# Tuning an antibody Fv against a bacterial cold-shock protein

How does an antibody grip a surface where opposite charges sit side by side? On this bacterial cold-shock protein, one loop carries acids and a lysine, another runs from an aspartate into a string of arginines, and aromatic rings lie nearby. A side chain that complements one residue can easily repel its neighbor.

Target sequence: MAVGIVKWFNDEKGWGFIKQEAGPDVFVHYSQISGDGRRRLIENETVEFEIKEGPKGLQAINVVRGEAS

Starting Fv: VH: EVQLQQFGAELVKPGASVKISCKASGYTFTSYGMDWVKQSHGKSLEWIGDIDPRDSYIVYNQKFKGKATLTVDKSSSTAYMELRSLTSEDTAIYYCARNIDFTLDHWGQGTSVTVSS VL: DIVMTQSPSSLSVSAGEKVTMSCKSSQSLFDIFDGKNQLAWYQQKPGQPPKLLISGASTRESGVPDRFTGSGSGTDFTLTISSVQAEDLAVYYCQNALELPLTFGAGTKLELK

Here is the predicted structure of the unmutated complex.
Amino acid sequence: MAVGIVKWFNDEKGWGFIKQEAGPDVFVHYSQISGDGRRRLIENETVEFEIKEGPKGLQAINVVRGEAS
Amino acid sequence: EVQLQQFGAELVKPGASVKISCKASGYTFTSYGMDWVKQSHGKSLEWIGDIDPRDSYIVYNQKFKGKATLTVDKSSSTAYMELRSLTSEDTAIYYCARNIDFTLDHWGQGTSVTVSS
Amino acid sequence: DIVMTQSPSSLSVSAGEKVTMSCKSSQSLFDIFDGKNQLAWYQQKPGQPPKLLISGASTRESGVPDRFTGSGSGTDFTLTISSVQAEDLAVYYCQNALELPLTFGAGTKLELK
């Protein structure tokens, strides 16, 4: 499990990037965000996730939004 | 059971504004996007925009920026759309619809807006 | 914006016949990150709002009869009704579900002879 901060998320396309404390930025697609309903991430939000190799490099899976603050 | 309740008709004058409502029930209002869609007689469906009730973040179809304003009232689980500076081109049926993964899985019955002098 | 083109504009058929209608998008709707073609089909009966029939090009929504089949990939998609029933009289719309703005085809009207 990794922890990171949402770098940016494009609401029109449903994907973005997560910034890790150490290591490369990790791509996130809305389909990997846990929970029912609208799957959207907000810049600077803390997330927990797993990393796998995806079609264009590292991709986050099982993304869980953390509590802000 | 998911329900989106709209009222059926508004008759308004050119140049005026109208605010129409969509009351949601049967699901957690803040968990889904609320979209608005215009259907003119003899024309296809036009997507107006999406509002996220959690934080009121909105994406508008560029065609409707300045025409439509989307808001929500979380306490009453109600979405609103205001149309300003009405003309005959705004005469249409306006649907609210629940957004999940870029699809509209539940629709209101529509509000018919007629703009006439 | 992704342009959605439907054909034919109308179909007139007898009950029990098989019908096929086409939807073409101006760019691929294939989402490499979830492996799905992000195309939706809606049914709008007279005097009613649209109803979601199919998502992901081929996934029927709950309660949609087996006679409705969505197929296709990339830019070319098809809705097939294997044996038309009287209650299937409607206008059918396809929708880009890949990105905003959501865009719809002009519809295919299905009528019974």

All structures and binding effects here are model predictions, and experiments might show something different. Numbering is sequential along each chain. Binder residues are marked HC (heavy chain) or LC (light chain), and unmarked residues belong to the target. Each round is compared with the working design, the best one so far.

## Round 1: HC F102K / LC E99D

After HC F102K / LC E99D, the binder is predicted to bind more loosely. HC Phe102, in CDR-H3, rests against Glu12, Gly14 and Tyr30. Lysine stays against Glu12 and hydrogen-bonds to its backbone, but leaves the other two. In CDR-L3, LC Asp99 keeps the glutamate's salt bridge to Lys13. The missing ring is the likelier cause, though this pair cannot establish that.

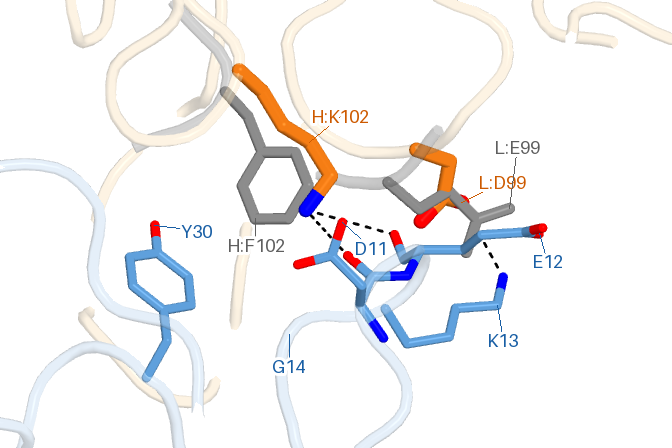
HC F102K / LC E99D near Glu12, Lys13, Gly14 and Tyr30, with old side chains gray, new ones orange and target residues blue. Only one of the repeated predictions is pictured each time, with dashes for its possible hydrogen bonds; some don't hold up in repeat predictions, and the text doesn't count them.

## Round 2: HC D50F/D55N

HC D50F/D55N yields a predicted looser binder. These CDR-H2 aspartates pair with Arg38 and Arg40, respectively. HC Phe50 merely lies against Arg38, while HC Asn55 only grazes Arg40 and Ile42. Removing negative charge beside the arginines probably accounts for the loss.

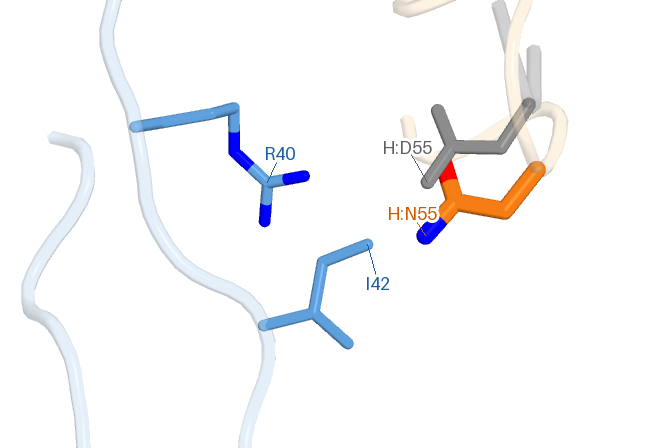
HC D55N beside Arg40 and Ile42.

## Round 3: HC G33S

HC G33S versus the working design is a predicted tie. Serine gives this CDR-H1 position fuller contact with Arg38 than glycine does. However, Arg38 loses its backbone hydrogen bond to HC Ser31 and its salt bridge to HC Asp52, so gains and losses may cancel. Glycine stays.

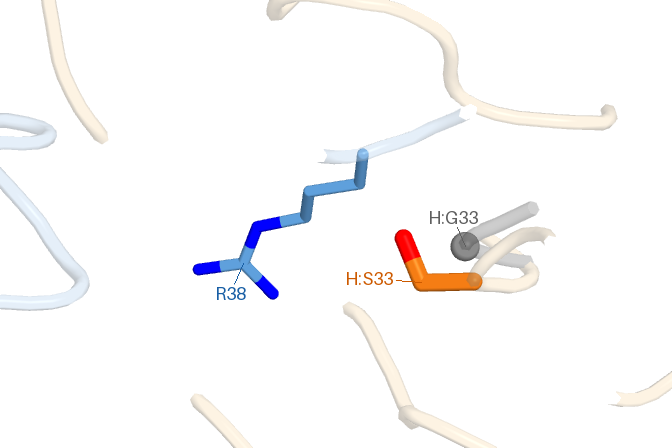
HC G33S beside Arg38.

## Round 4: HC F102K

After HC F102K alone, the binder is expected to bind more loosely. Lysine hydrogen-bonds to the Asp11 backbone but gives up the ring's packing on Glu12, Gly14 and Tyr30. This mutation is thus costly even without its partner from round 1. Despite the nearby acids, a flexible cation seems a poor substitute for a flat, nonpolar face.

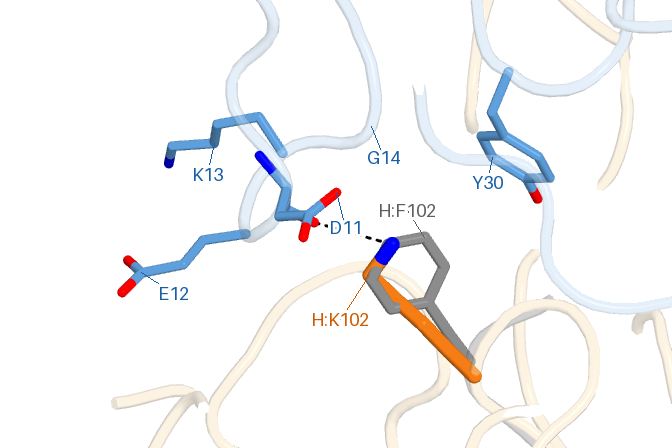
HC F102K among Asp11, Glu12, Gly14 and Tyr30.

## Round 5: LC G35D

LC G35D yields a binder predicted to match the working design. Neither glycine nor aspartate makes lasting contact with the target from this CDR-L1 position, so the added charge apparently has little to act on. It is not kept.

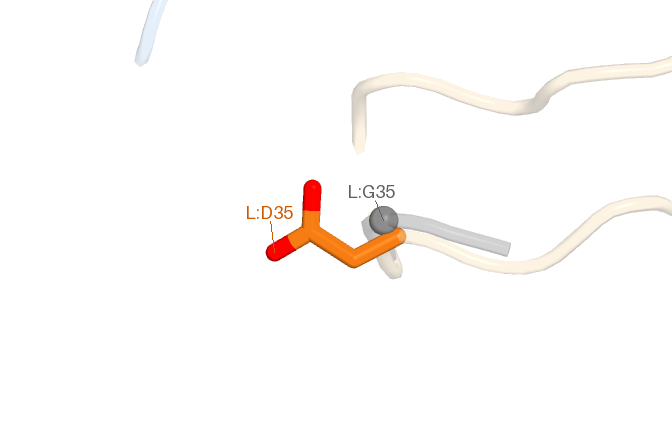
LC G35D, with no target residue close enough to draw.

## Round 6: HC D52W

With HC D52W, the predicted advantage goes to the working design. The CDR-H2 aspartate forms salt bridges with Arg38 and Arg40. Tryptophan lies against both but cannot offset their charge. Although aromatic rings often pair well with arginine, this spot appears to prefer a carboxylate.

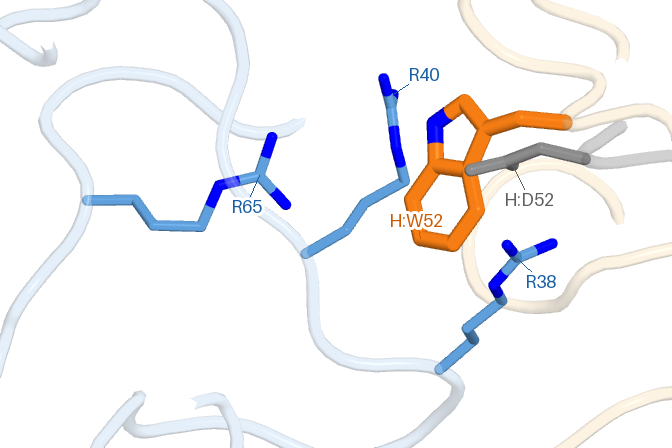
HC D52W near Arg38, Arg40 and Arg65.

## Round 7: HC F102W

After HC F102W, the binder is predicted to bind far more loosely. The variant cannot be placed reliably on the target, so its contacts are unknown. The larger indole may not fit where phenylalanine meets Glu12, Gly14 and Tyr30.

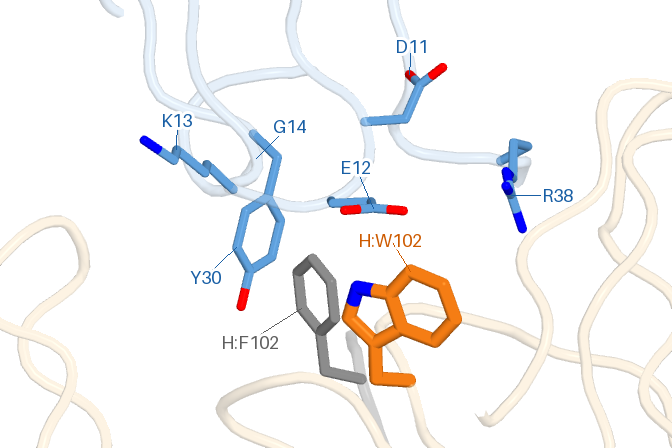
HC F102W near Glu12, Gly14 and Tyr30.

## Round 8: LC F33L

LC F33L yields a binder with about the same predicted affinity. In CDR-L1, phenylalanine touches Phe27, His29, Pro55 and Lys56, whereas leucine retains only Phe27 and His29. A smaller hydrophobe may suffice, although new contacts elsewhere, including a salt bridge from HC Arg54 to Glu45, could mask a cost. Phenylalanine stays.

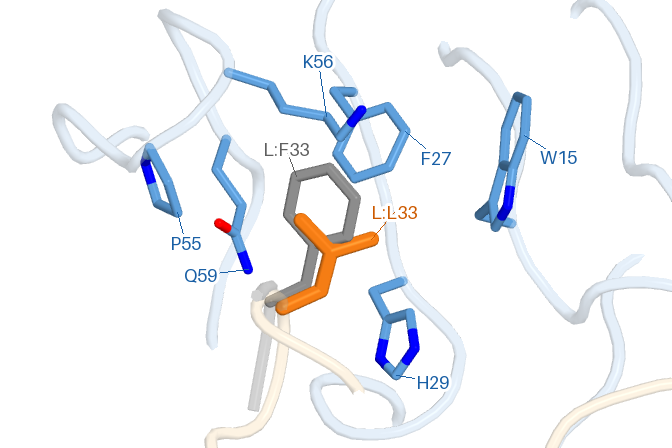
LC F33L among Phe27, His29, Pro55 and Lys56.

## Round 9: HC F102S

With HC F102S, the working design holds a large predicted advantage. The variant's binding arrangement is uncertain, but serine is presumably too small to cover Gly14 and Tyr30. Together with lysine and tryptophan, it suggests that this position needs both the size and the nonpolar character of phenylalanine.

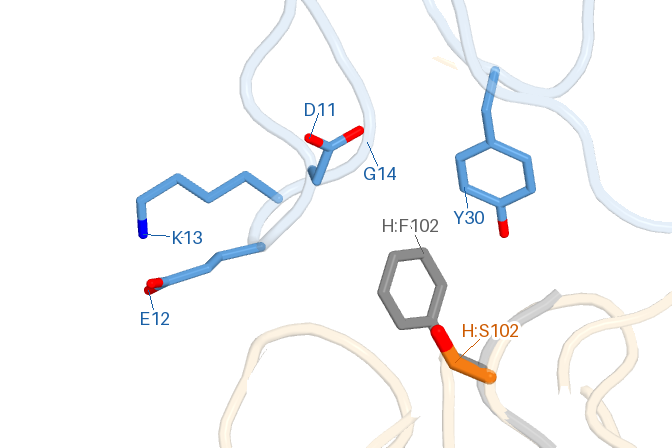
HC F102S laid onto the earlier design's pose, near Glu12, Gly14 and Tyr30.

## Round 10: HC S31D

After HC S31D, the binder is expected to bind about as before. This CDR-H1 residue hydrogen-bonds to Arg38 from backbone to backbone, which aspartate does as readily as serine. The new carboxylate finds no partner, and the mutation is not kept.

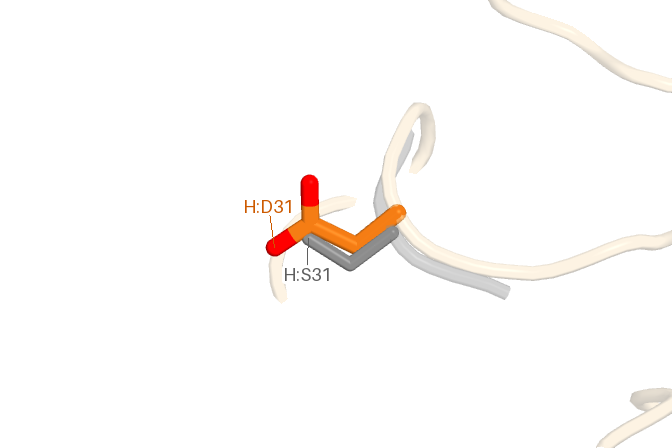
HC S31D, with no target residue close enough to draw.

## Round 11: HC R54W/D55W

HC R54W/D55W yields a predicted looser binder. In the working design, HC Arg54 sits near the similarly charged Arg65, and HC Asp55 pairs with Arg40. The variant has no dependable modelled position on the target. Losing the salt bridge or crowding CDR-H2 with indoles could outweigh any relief from repulsion.

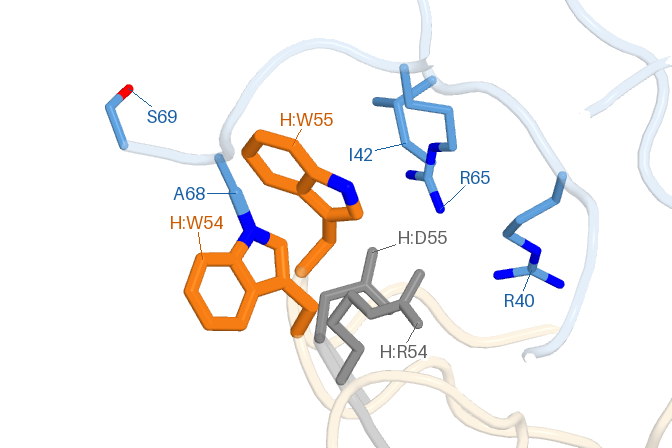
HC R54W/D55W near Arg40, Ile42 and Arg65.

## Round 12: HC V59E/N99R

With HC V59E/N99R, the predicted advantage goes to the variant, which becomes the working design. In CDR-H2, HC Val59 only brushes Asp11 and Glu12, while glutamate presses against Asp11 and lies near both acids. In CDR-H3, HC Asn99 has no stable contact, and arginine approaches Arg38.

Both mutations bring like charges together, so simple charge matching does not explain the gain. HC Asp101 acquires a backbone hydrogen bond to Gly37, hinting that CDR-H3 settles differently, although HC Asp52 loses Arg38 and HC Ile100 draws back from Gly37. Neither mutation can be credited alone.

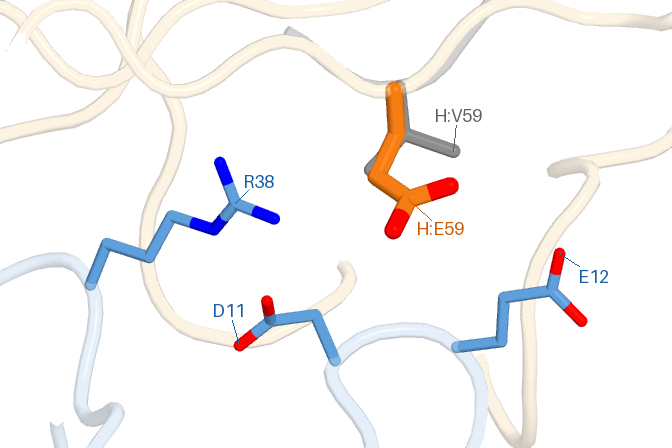
HC V59E near Asp11, Glu12 and Arg38.

## Round 13: HC S31V/I100K

After HC S31V/I100K, the binder is predicted to bind tighter, and both mutations are carried forward. HC Val31 preserves the backbone bond to Arg38. In CDR-H3, where HC Ile100 only skims Gly37, lysine lies along that residue and forms a salt bridge with Asp36. HC Tyr32 also gains a hydrogen bond to Asp36, and HC Arg99 settles against Arg38. Engaging Asp36 is a plausible source of the gain, though the mutations are not separated.

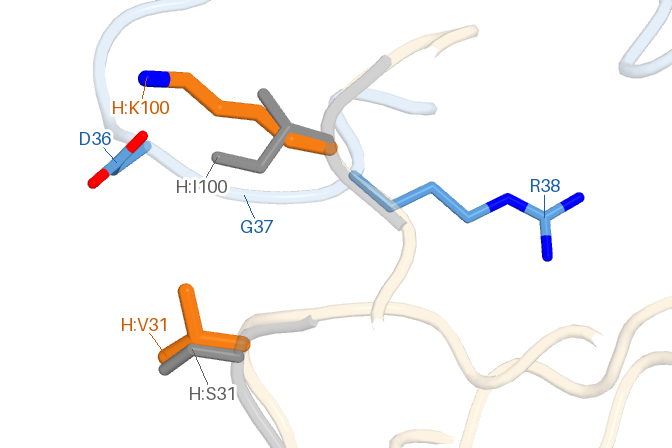
HC S31V/I100K beside Asp36, Gly37 and Arg38.

## Round 14: HC R54G/R99K

HC R54G/R99K yields a binder predicted to be far looser. By now, HC Arg54 rests against Ile42 and Arg65 and forms a salt bridge with Glu45, all of which glycine forfeits. HC Lys99 remains near the charge of Arg38 but lacks arginine's packing against it. Either loss could matter, and glycine may also make CDR-H2 more flexible.

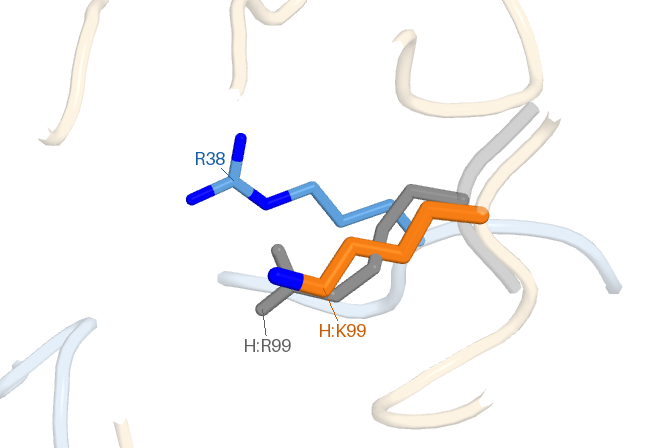
HC R99K beside Arg38.

## Round 15: HC Y32R

With HC Y32R, the predicted advantage lies heavily with the working design. The CDR-H1 tyrosine covers Asp36 and Gly37 and hydrogen-bonds to the aspartate. Arginine makes a salt bridge to Asp36, but HC Lys100 loses both Asp36 and Gly37, and HC Val31 loses its backbone bond to Arg38. The new cation seems to compete for an acid that already has a partner.

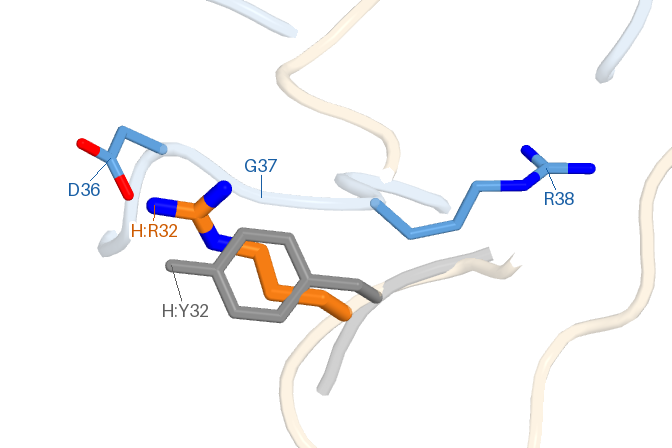
HC Y32R beside Asp36, Gly37 and Arg38.

## Round 16: HC Y57K

After HC Y57K, the binder is expected to bind tighter, and the mutation joins the working design. The CDR-H2 tyrosine lies against Asp11 and Arg40. Lysine keeps the Arg40 contact and forms a salt bridge with Asp11, which apparently outweighs its closeness to the arginine's charge. It may also ease repulsion between Asp11 and HC Glu59, which come into closer contact.

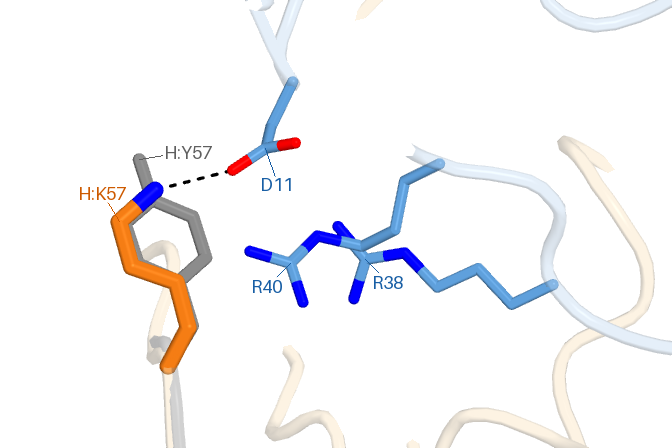
HC Y57K near Asp11, Arg38 and Arg40.

## Round 17: HC R99N / LC I32W

HC R99N / LC I32W yields a predicted looser binder. Restoring HC Asn99 replaces the packing on Arg38 with glancing contact. In CDR-L1, LC Ile32 touches Lys56, but tryptophan finds no consistent partner, and neighboring LC Phe33 loses Pro55. Both sites give up packing, so either may be responsible.

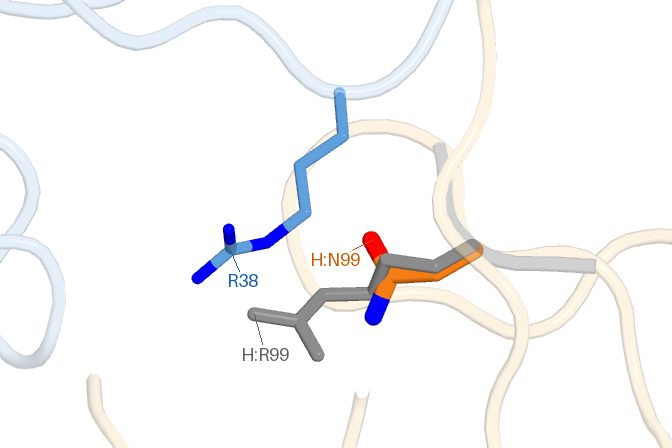
HC R99N beside Arg38.

## Round 18: HC D50N/D55Y

With HC D50N/D55Y, the predicted advantage goes to the working design. HC Asn50 offers Arg38 a hydrogen bond in place of a salt bridge. HC Tyr55 lies against Arg40 and Ile42 and hydrogen-bonds to Glu45, but gives up the charge pairing with Arg40. HC Glu59 shifts to pair with Arg38, evidently without making up the difference. As in round 2, neutralizing both aspartates appears costly.

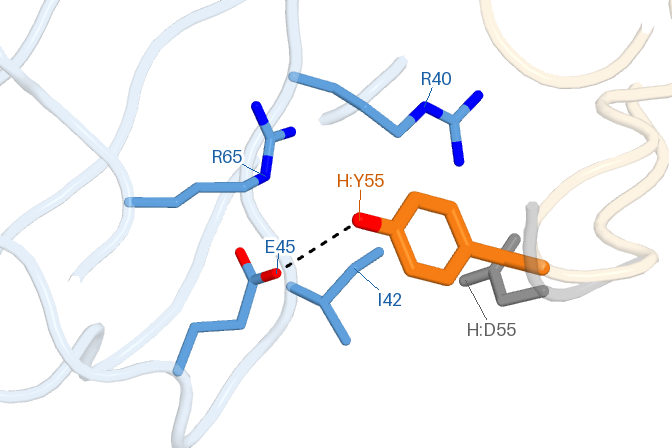
HC D55Y among Arg40, Ile42, Glu45 and Arg65.

## The resulting design

The best design comes from round 16 and carries HC S31V/Y57K/V59E/N99R/I100K, with the light chain unchanged. It is predicted to bind far more tightly than the starting Fv, and its interface is modelled with confidence.

Final Fv: VH: EVQLQQFGAELVKPGASVKISCKASGYTFTVYGMDWVKQSHGKSLEWIGDIDPRDSKIEYNQKFKGKATLTVDKSSSTAYMELRSLTSEDTAIYYCARRKDFTLDHWGQGTSVTVSS VL: DIVMTQSPSSLSVSAGEKVTMSCKSSQSLFDIFDGKNQLAWYQQKPGQPPKLLISGASTRESGVPDRFTGSGSGTDFTLTISSVQAEDLAVYYCQNALELPLTFGAGTKLELK

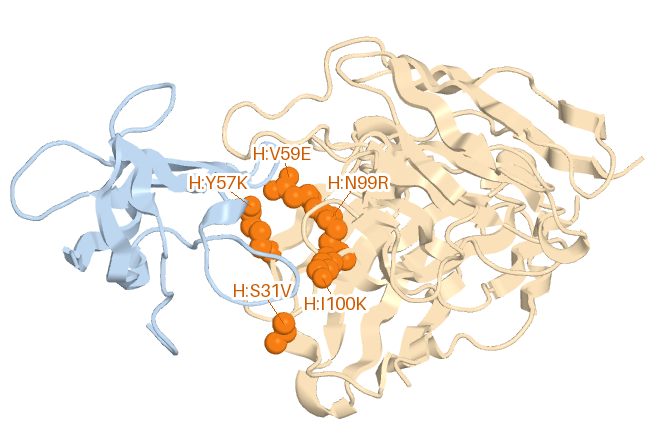
The final complex, with the target pale blue, the binder pale orange and side chains that differ from the start shown as orange spheres.

## What this target wants from a binder

The predictions favor charges placed for individual partners. Acids at HC 50, 52 and 55 face Arg38 and Arg40, and HC Asp101 pairs with Arg39, though it was never varied. Lysines at HC 57 and 100 meet Asp11 and Asp36, with only the former tested alone. HC Arg54, HC Glu59 and HC Arg99 are worth retaining despite nearby like charges, although their separate contributions remain unresolved.

The predictions also favor phenylalanine at HC 102, against Gly14 and Tyr30, and tyrosine at HC 32, against Asp36 and Gly37. There is more latitude at LC 33, where either phenylalanine or leucine covers Phe27 and His29, and at HC 31, which meets the target through its backbone.

They disfavor neutralizing the CDR-H2 aspartates, replacing HC Phe102 with something bulkier, much smaller or positively charged, and adding a rival cation at Asp36. Every variant that introduces tryptophan is predicted to bind more loosely. A new salt bridge looks most useful when the surrounding contacts survive it.